# An antibody Fv against a Ycfa family protein

The target, a Ycfa family protein: MSNKLLPVPRRELIRRLGKLGFVGPFPGAGHEYMSRGLLEVRIPNPHGSDISTALLQKILKRAGISREEWFDTD

The starting heavy and light variable domains: VH: QVQLVQSGAEVKKPGSSVKVSCKASGGTISKHTLSWVRQAPGQGLEWMGGILSSFGIINYAQKFQGRVTITADESTSTAYMELSSLRSEDTAVYYCARLPFRYGNFFDIWGQGTMVTVSS VL: DIQMTQSPSTLSASVGDRVTITCRASRDILNFLAWYQQKPGKAPKLLIYLADTLESGVPSRFSGSGSGTEFTLTISSLQPDDFATYYCQQAYKTPPATFGGGTKVEIK

Co-folded model of the target and the binder:
Amino acid sequence: MSNKLLPVPRRELIRRLGKLGFVGPFPGAGHEYMSRGLLEVRIPNPHGSDISTALLQKILKRAGISREEWFDTD
Amino acid sequence: QVQLVQSGAEVKKPGSSVKVSCKASGGTISKHTLSWVRQAPGQGLEWMGGILSSFGIINYAQKFQGRVTITADESTSTAYMELSSLRSEDTAVYYCARLPFRYGNFFDIWGQGTMVTVSS
Amino acid sequence: DIQMTQSPSTLSASVGDRVTITCRASRDILNFLAWYQQKPGKAPKLLIYLADTLESGVPSRFSGSGSGTEFTLTISSLQPDDFATYYCQQAYKTPPATFGGGTKVEIK
Repeated sequence: MSNKLLPVPRRELIRRLGKLGFVGPFPGAGHEYMSRGLLEVRIPNPHGSDISTALLQKILKRAGISREEWFDTD
Repeated sequence: QVQLVQSGAEVKKPGSSVKVSCKASGGTISKHTLSWVRQAPGQGLEWMGGILSSFGIINYAQKFQGRVTITADESTSTAYMELSSLRSEDTAVYYCARLPFRYGNFFDIWGQGTMVTVSS
Repeated sequence: DIQMTQSPSTLSASVGDRVTITCRASRDILNFLAWYQQKPGKAPKLLIYLADTLESGVPSRFSGSGSGTEFTLTISSLQPDDFATYYCQQAYKTPPATFGGGTKVEIK
């Protein structure tokens, strides 16, 4: 049974990406990013709001992270 | 379980090119960053570049920009590194090495190395 | 780019000795540091990642410590199999991966 993606705070995104081997956040042009190997993933700044499910899905796809891997970090 | 097997030793003349292969057996290369690291005789380890073929990403160390070309053939699970305009200073053992999927930017599996000797 | 400085460059020791190797980073790399062992004619082998976590199959006599800019690799009781060259590597901001200059552990 797969769980549905839920919005998460920015700090939770960073924490879970860290568990998956991403390093950062680092300053970048316009936005901070985290990296793993040659992958760089832009970290949104929603100014206190959660990162939406739609945006989270795009981030995970860019990061090469499956739903299973994401849920294993909770 | 996964092994990286590299092509054999080569002797090259200055000004020529060399192309070293690195084949993954027991696994795939497409989702892992595969890097090339060289070691000149009696010296340390020097990162040359890497490829993450599933995302179409290639990165070269600035020192080698313009002389190195890294490619991959996913159908054969083989990566290639080509170094052109060879000089005697390019004499080294060339390794391919894999980053783990989950633990950051560490090289968990290395090929056996390929000795490239550049001499006239 | 982050520079890594290892010391000593060469270390002579006897079987049973406690051996300590240090690695310094040019800036704060938190705990993103790896240690590799390399024997002559062989590829490097990952020993420790994230400063203090042993890779699977690595003997418990190996340990790592440190954070920030200073890190150590310790072999609590040197064995004949441990005579090799050891490299540190920063894993904080890559590419490029940056390695220390190496420490050769020789038999006394």

The target's site spans loops (Gly21, Val23, Gly24, Phe26, Gly37, Leu38, Gly64), strands (Tyr33, Ser35, Arg36, Leu39, Glu40) and helices (Lys19, Leu20, Arg62, Ala63). Initially, the heavy chain gathers around target residues 36–39, while the light chain meets Val23, Phe26 and Leu38.

All structures and binding effects here come from computation, not measurement. Numbering is sequential along each chain. Each variant is built on and compared with the template, the best design so far.

## The CDR3 loops and their neighbours

How would you categorise heavy G50E and G104R with light Y92V and T94L? Strongly affinity-reducing, by prediction. No reliable binding pose emerges. Both glycines lie close to the target, so large charged replacements may not fit, while valine removes the ring resting on target Val23 and Phe26.

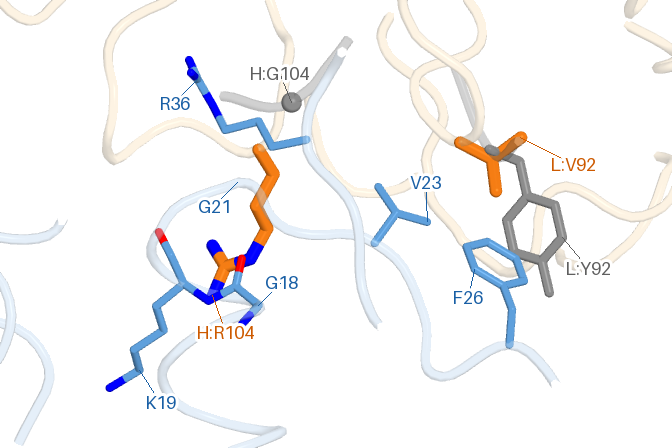
Heavy G104R and light Y92V near target Gly21, Val23, Phe26 and Arg36, with old side chains gray, new ones orange and target residues blue. Here and below, any dashes link polar atoms that lie close in one sampled model; the description keeps to bonds found in a majority of the models.

What do heavy I57L, L99I and F101L with light F32Y do to binding? They enhance predicted binding, and this variant becomes the template. Heavy Leu101 keeps its backbone hydrogen bond to target Arg36 and now packs against it too. The other swaps preserve their contacts, while heavy Thr33 gains packing on target Gly37, and heavy Asn105 on Arg36. A closer fit may explain the gain, but no swap is isolated.

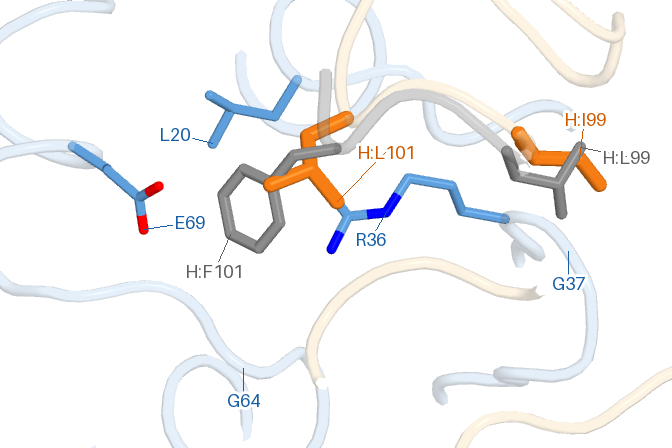
Heavy F101L and L99I near target Arg36 and Gly37.

## The heavy chain around target Leu38

With heavy T33N, I51L and N59G plus light Y32F, how would the binder fare? Likely far worse than the template. The model cannot place it with confidence. In the template, heavy Thr33 packs against target Gly37 and Leu38 and hydrogen-bonds to the Leu38 backbone, while heavy Asn59 also touches Leu38. Disturbing both may loosen that grip.

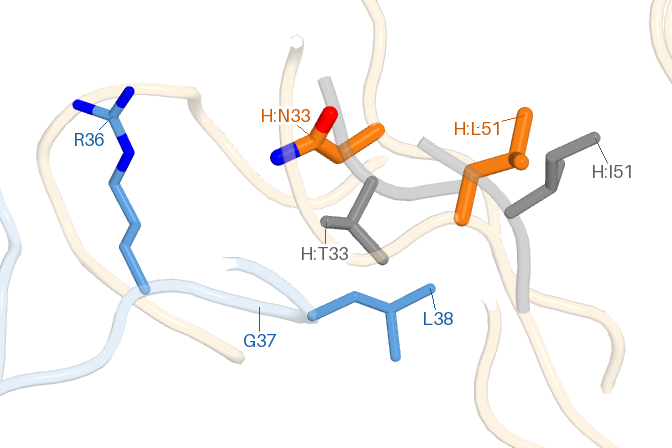
Heavy T33N and I51L, overlaid on the template's pose, near target Gly37 and Leu38.

Do heavy T33N, L52M and F55V with light Y32V improve affinity? No, predicted affinity is far poorer. Again the pose is uncertain. Besides replacing Thr33, this variant shrinks the rings covering target Leu39 and Val23, plausibly sacrificing hydrophobic contact on both chains.

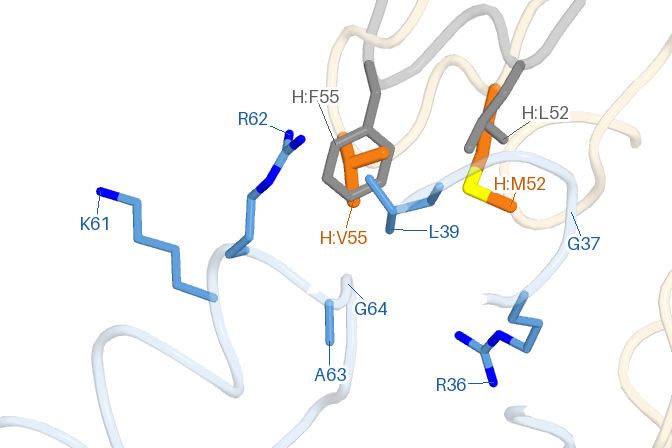
Heavy F55V and L52M near target Leu39 and Gly64.

Which category fits heavy T33Q, L52M and N59W with light K93F? Affinity-reducing, as modelled. The new heavy residues keep their predecessors' contacts, although heavy Asn105 stops packing on target Arg36. Light Phe93 loses lysine's packing on target Phe26 and its hydrogen bond to Tyr33, which a phenyl ring cannot make.

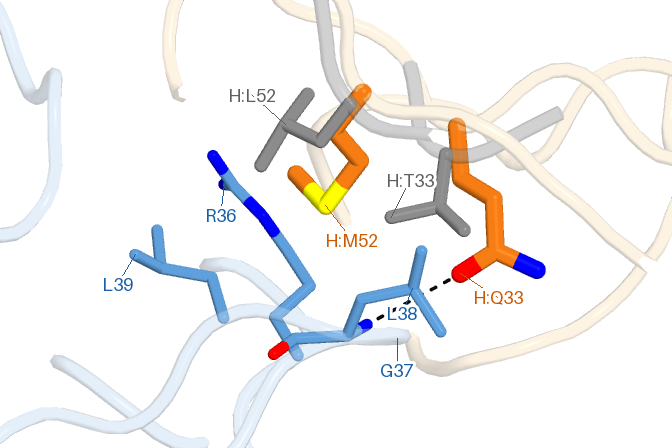
Heavy T33Q and L52M near target Gly37, Leu38 and Leu39.

## Light CDR3 and the target's aromatic patch

What is the effect of light K93S and A97W? They enhance computed binding, and both join the template. Ser93 retains the Phe26 contact and Tyr33 hydrogen bond, adding packing on target Tyr33 and a backbone hydrogen bond to Ser35. Trp97 reaches target Gly37, which alanine did not. Light Tyr32 also gains Phe26 packing and a hydrogen bond to the target's Gly24 backbone. The shorter serine may let the loop settle closer while tryptophan fills a gap.

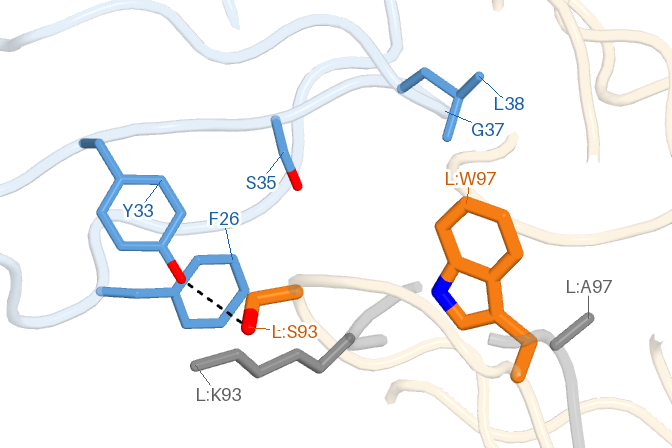
Light K93S and A97W near target Phe26, Tyr33, Ser35 and Gly37.

Were the binder to carry heavy T33S, I51Y and L57P with light S93R, how would it compare? Likely far worse. No dependable pose is found. Proline could distort the heavy loop over target Leu38 and Leu39, and arginine could crowd the space serine occupies.

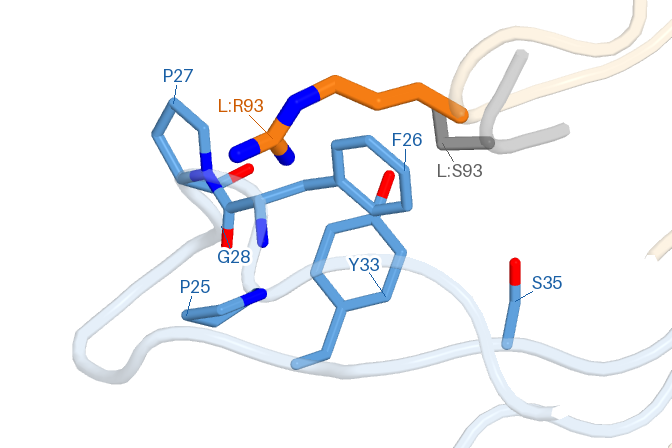
Light S93R, overlaid on the template's pose, near target Phe26, Tyr33 and Ser35.

## The heavy-chain rim

Do heavy S54L and R102T give better affinity? No, predicted affinity is about equal, so the template stays. Position 54 has no lasting target contact either way, and position 102 only grazes target Lys19, Leu20 and Gly21. Both appear peripheral.

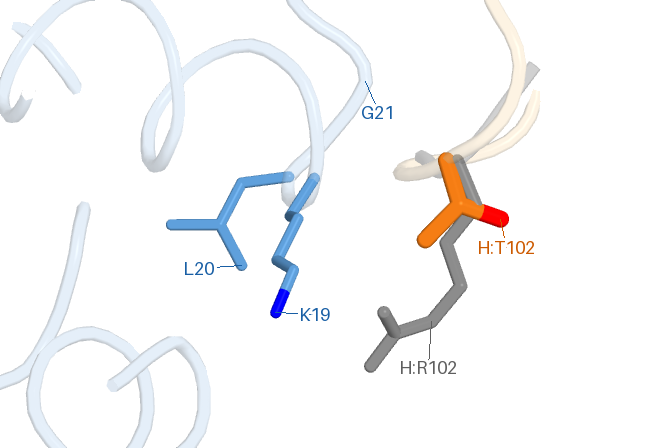
Heavy R102T near target Lys19, Leu20 and Gly21.

How would you class heavy F55Y and P100G with light E55Q and S93G? Affinity-neutral in the model, and not carried forward. Heavy Tyr55 still covers target Leu39 and trades packing on Gly64 for a hydrogen bond to its backbone. Light Gly93 gives up serine's firm contacts, so gains and losses may cancel. The other swapped positions make little or no contact.

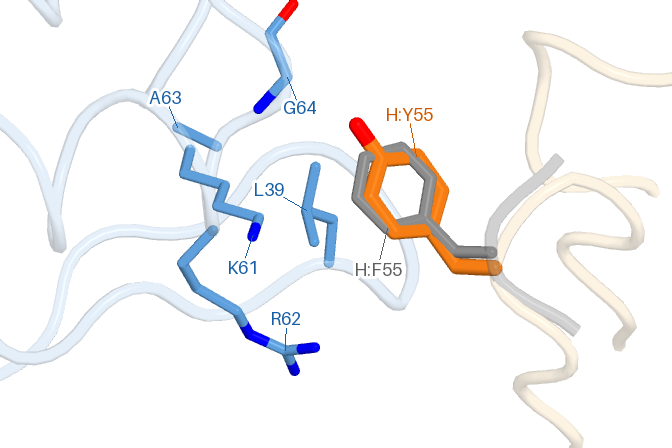
Heavy F55Y near target Leu39 and Gly64.

## Both sides of the target's Gly37–Leu38 turn

What do heavy T33A, G50A and L101W with light S93I do to binding? They greatly impair predicted binding. Heavy Ala33 loses threonine's hold on target Gly37 and Leu38, and light Ile93 cannot hydrogen-bond to target Tyr33. Heavy Ala50 packs on Leu38 and Trp101 hydrogen-bonds to target Glu69, but these additions apparently cannot compensate.

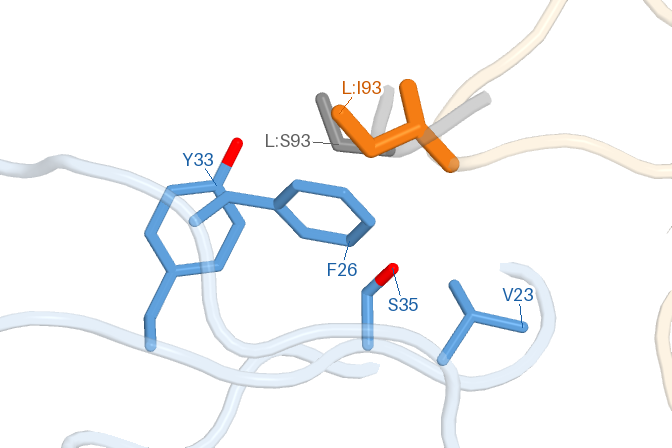
Light S93I near target Phe26, Tyr33 and Ser35.

How would the binder fare with heavy G50A and L57R plus light Y92R and S93D? Likely on par with the template, which stays. Light Asp93 reproduces serine's contacts, and Arg92 still lies against target Phe26. Heavy Arg57 loses target Leu39 but hydrogen-bonds to the Leu38 backbone. Heavy Ala50 adds Leu38 packing, and heavy Lys31 forms a salt bridge with target Glu69, perhaps balancing that loss.

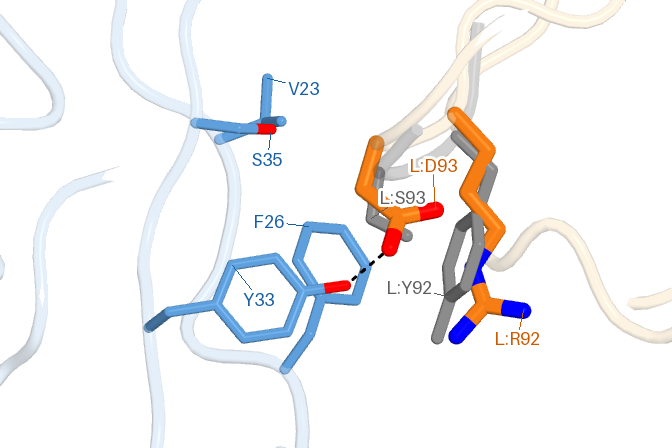
Light S93D and Y92R near target Phe26, Tyr33 and Ser35.

Is affinity better with heavy I51R, F55Y and L101F plus light Y92K? No, it is predicted to be poorer. The swapped positions largely keep their contacts, and heavy Tyr55 gains hydrogen bonds to the target backbone at Arg62 and Gly64. However, heavy Leu57 loses target Leu39. Arg51, which only skims the target, may unsettle that loop, though the cause is unclear.

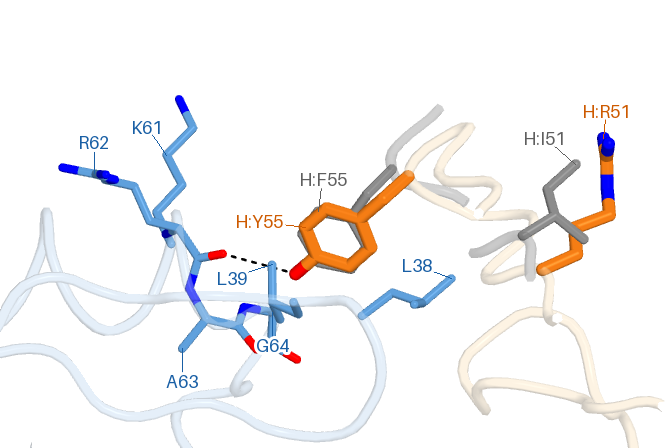
Heavy F55Y and I51R near target Leu38, Leu39, Arg62 and Gly64.

Where do heavy L57D and light Y92I fall? They are strongly affinity-reducing, by prediction. Light Ile92 still meets target Phe26, but heavy Asp57 loses target Leu39 and hardly reaches Leu38. A short, charged side chain probably suits these leucines poorly, lacking the reach of arginine. The salt bridge from heavy Lys31 to target Glu69 reappears without rescuing the variant.

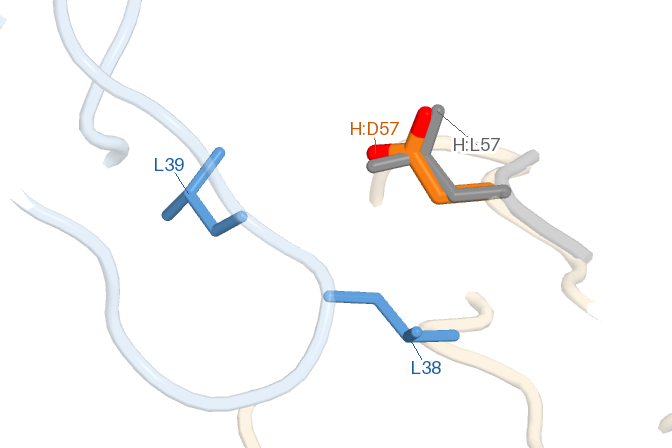
Heavy L57D near target Leu38 and Leu39.

## Heavy CDR3 and the surrounding loops

What effect do heavy P100G, R102T, G104A and F106A have? They enhance modelled binding, and all enter the template. The contacts do not explain why: these positions touch the target faintly or not at all, and heavy Ile99 even loses its packing on target Gly37. A change in loop shape or flexibility is possible.

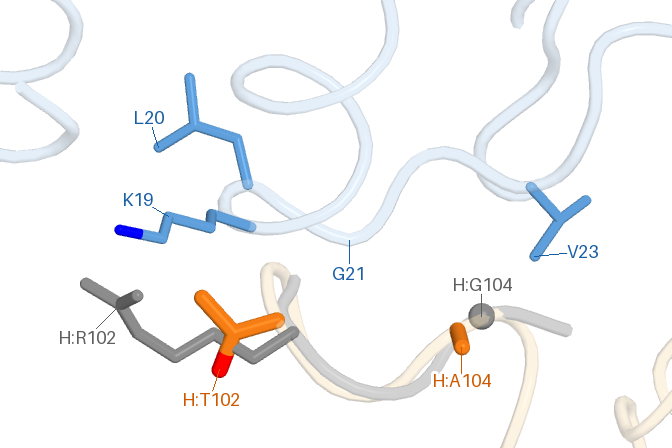
Heavy R102T and G104A near target Lys19, Leu20, Gly21 and Val23.

How would heavy G50S and F55I with light S93N and T94S compare? Likely worse than the template. Heavy Ile55 only brushes target Leu39, and light Asn93 keeps its hydrogen bonds but stops packing on target Tyr33. Heavy Ser50 gains contact with target Leu38 while heavy Asn59 and light Trp97 lose it, suggesting a rearranged pocket.

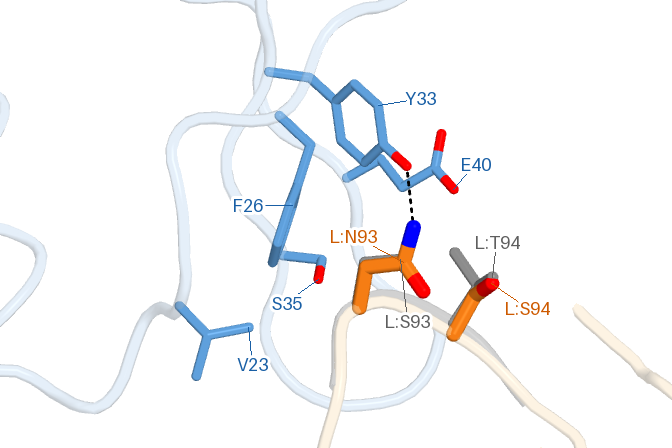
Light S93N and T94S near target Phe26, Tyr33, Ser35 and Glu40.

Do heavy T33Y and N105Y raise affinity? No, computed affinity is far poorer. The complex has no trustworthy pose. Thr33 and Asn105 hydrogen-bond to the target backbone at Leu38 and Gly37 respectively, and bulky rings probably cannot fit the same geometry.

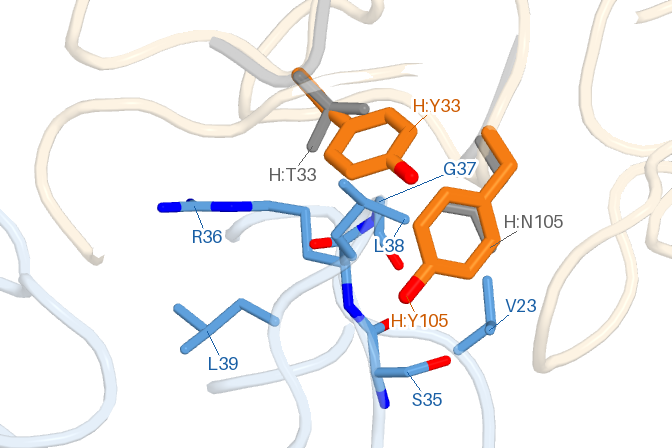
Heavy N105Y and T33Y, overlaid on the template's pose, near target Arg36, Gly37 and Leu38.

How would you categorise heavy G50S, F55K, I58F and N105L? Strongly affinity-reducing, as predicted. Leu105 packs on target Val23 and Arg36 but forfeits the Gly37 hydrogen bond. Lys55 keeps target Leu39 and bonds to the Lys61 backbone, while Phe58 stays marginal. With Ser50 present, heavy Asn59 and light Trp97 again lose target Leu38.

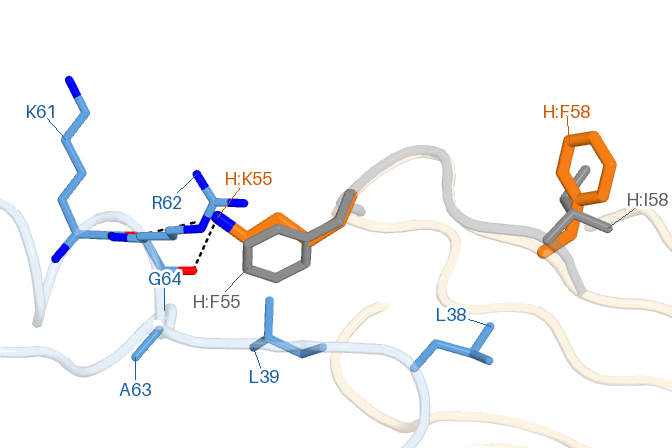
Heavy F55K and I58F near target Leu38, Leu39 and Lys61.

## The whole interface

The best design overall carries heavy I57L, L99I, P100G, F101L, R102T, G104A and F106A with light F32Y, K93S and A97W. Its interface is confidently modelled, and its predicted binding is far better than the start's.

Its sequence: VH: QVQLVQSGAEVKKPGSSVKVSCKASGGTISKHTLSWVRQAPGQGLEWMGGILSSFGLINYAQKFQGRVTITADESTSTAYMELSSLRSEDTAVYYCARIGLTYANAFDIWGQGTMVTVSS VL: DIQMTQSPSTLSASVGDRVTITCRASRDILNYLAWYQQKPGKAPKLLIYLADTLESGVPSRFSGSGSGTEFTLTISSLQPDDFATYYCQQAYSTPPWTFGGGTKVEIK

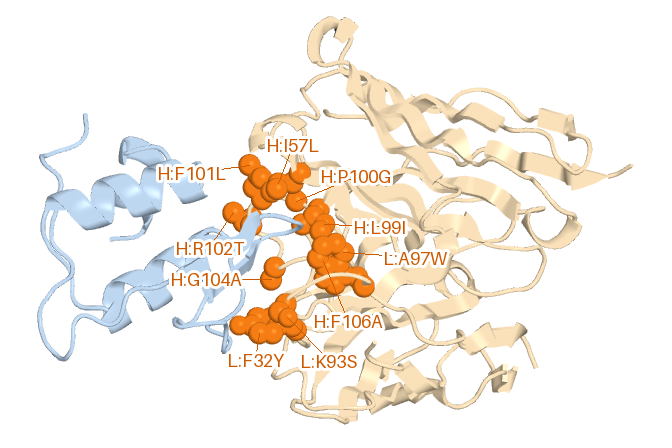
The final complex, with the target pale blue, the binder pale orange and side chains that differ from the start as orange spheres.

The predictions favor enclosing the target's Gly37–Leu39 segment. Compact polar residues, heavy Thr33 and Asn105, bond to its backbone. Heavy Leu52, Phe55 and Leu57 supply hydrophobic cover, with heavy Asn59 and light Pro95 and Trp97 completing the pocket around Leu38.

On the target's Val23, Phe26 and Tyr33 patch, they favor light Tyr32 for its ring and hydroxyl, a side chain at light 92 that covers Phe26, and a small hydrogen-bonding residue at light 93, preferably serine.

Because swaps come in groups, individual blame remains an inference. Still, the predictions argue against replacing heavy Thr33 or Asn105, going beyond alanine at heavy 50, putting aspartate or proline at heavy 57, or placing bulky residues at light 93. New contacts at the rim do not appear to repay losses at the centre.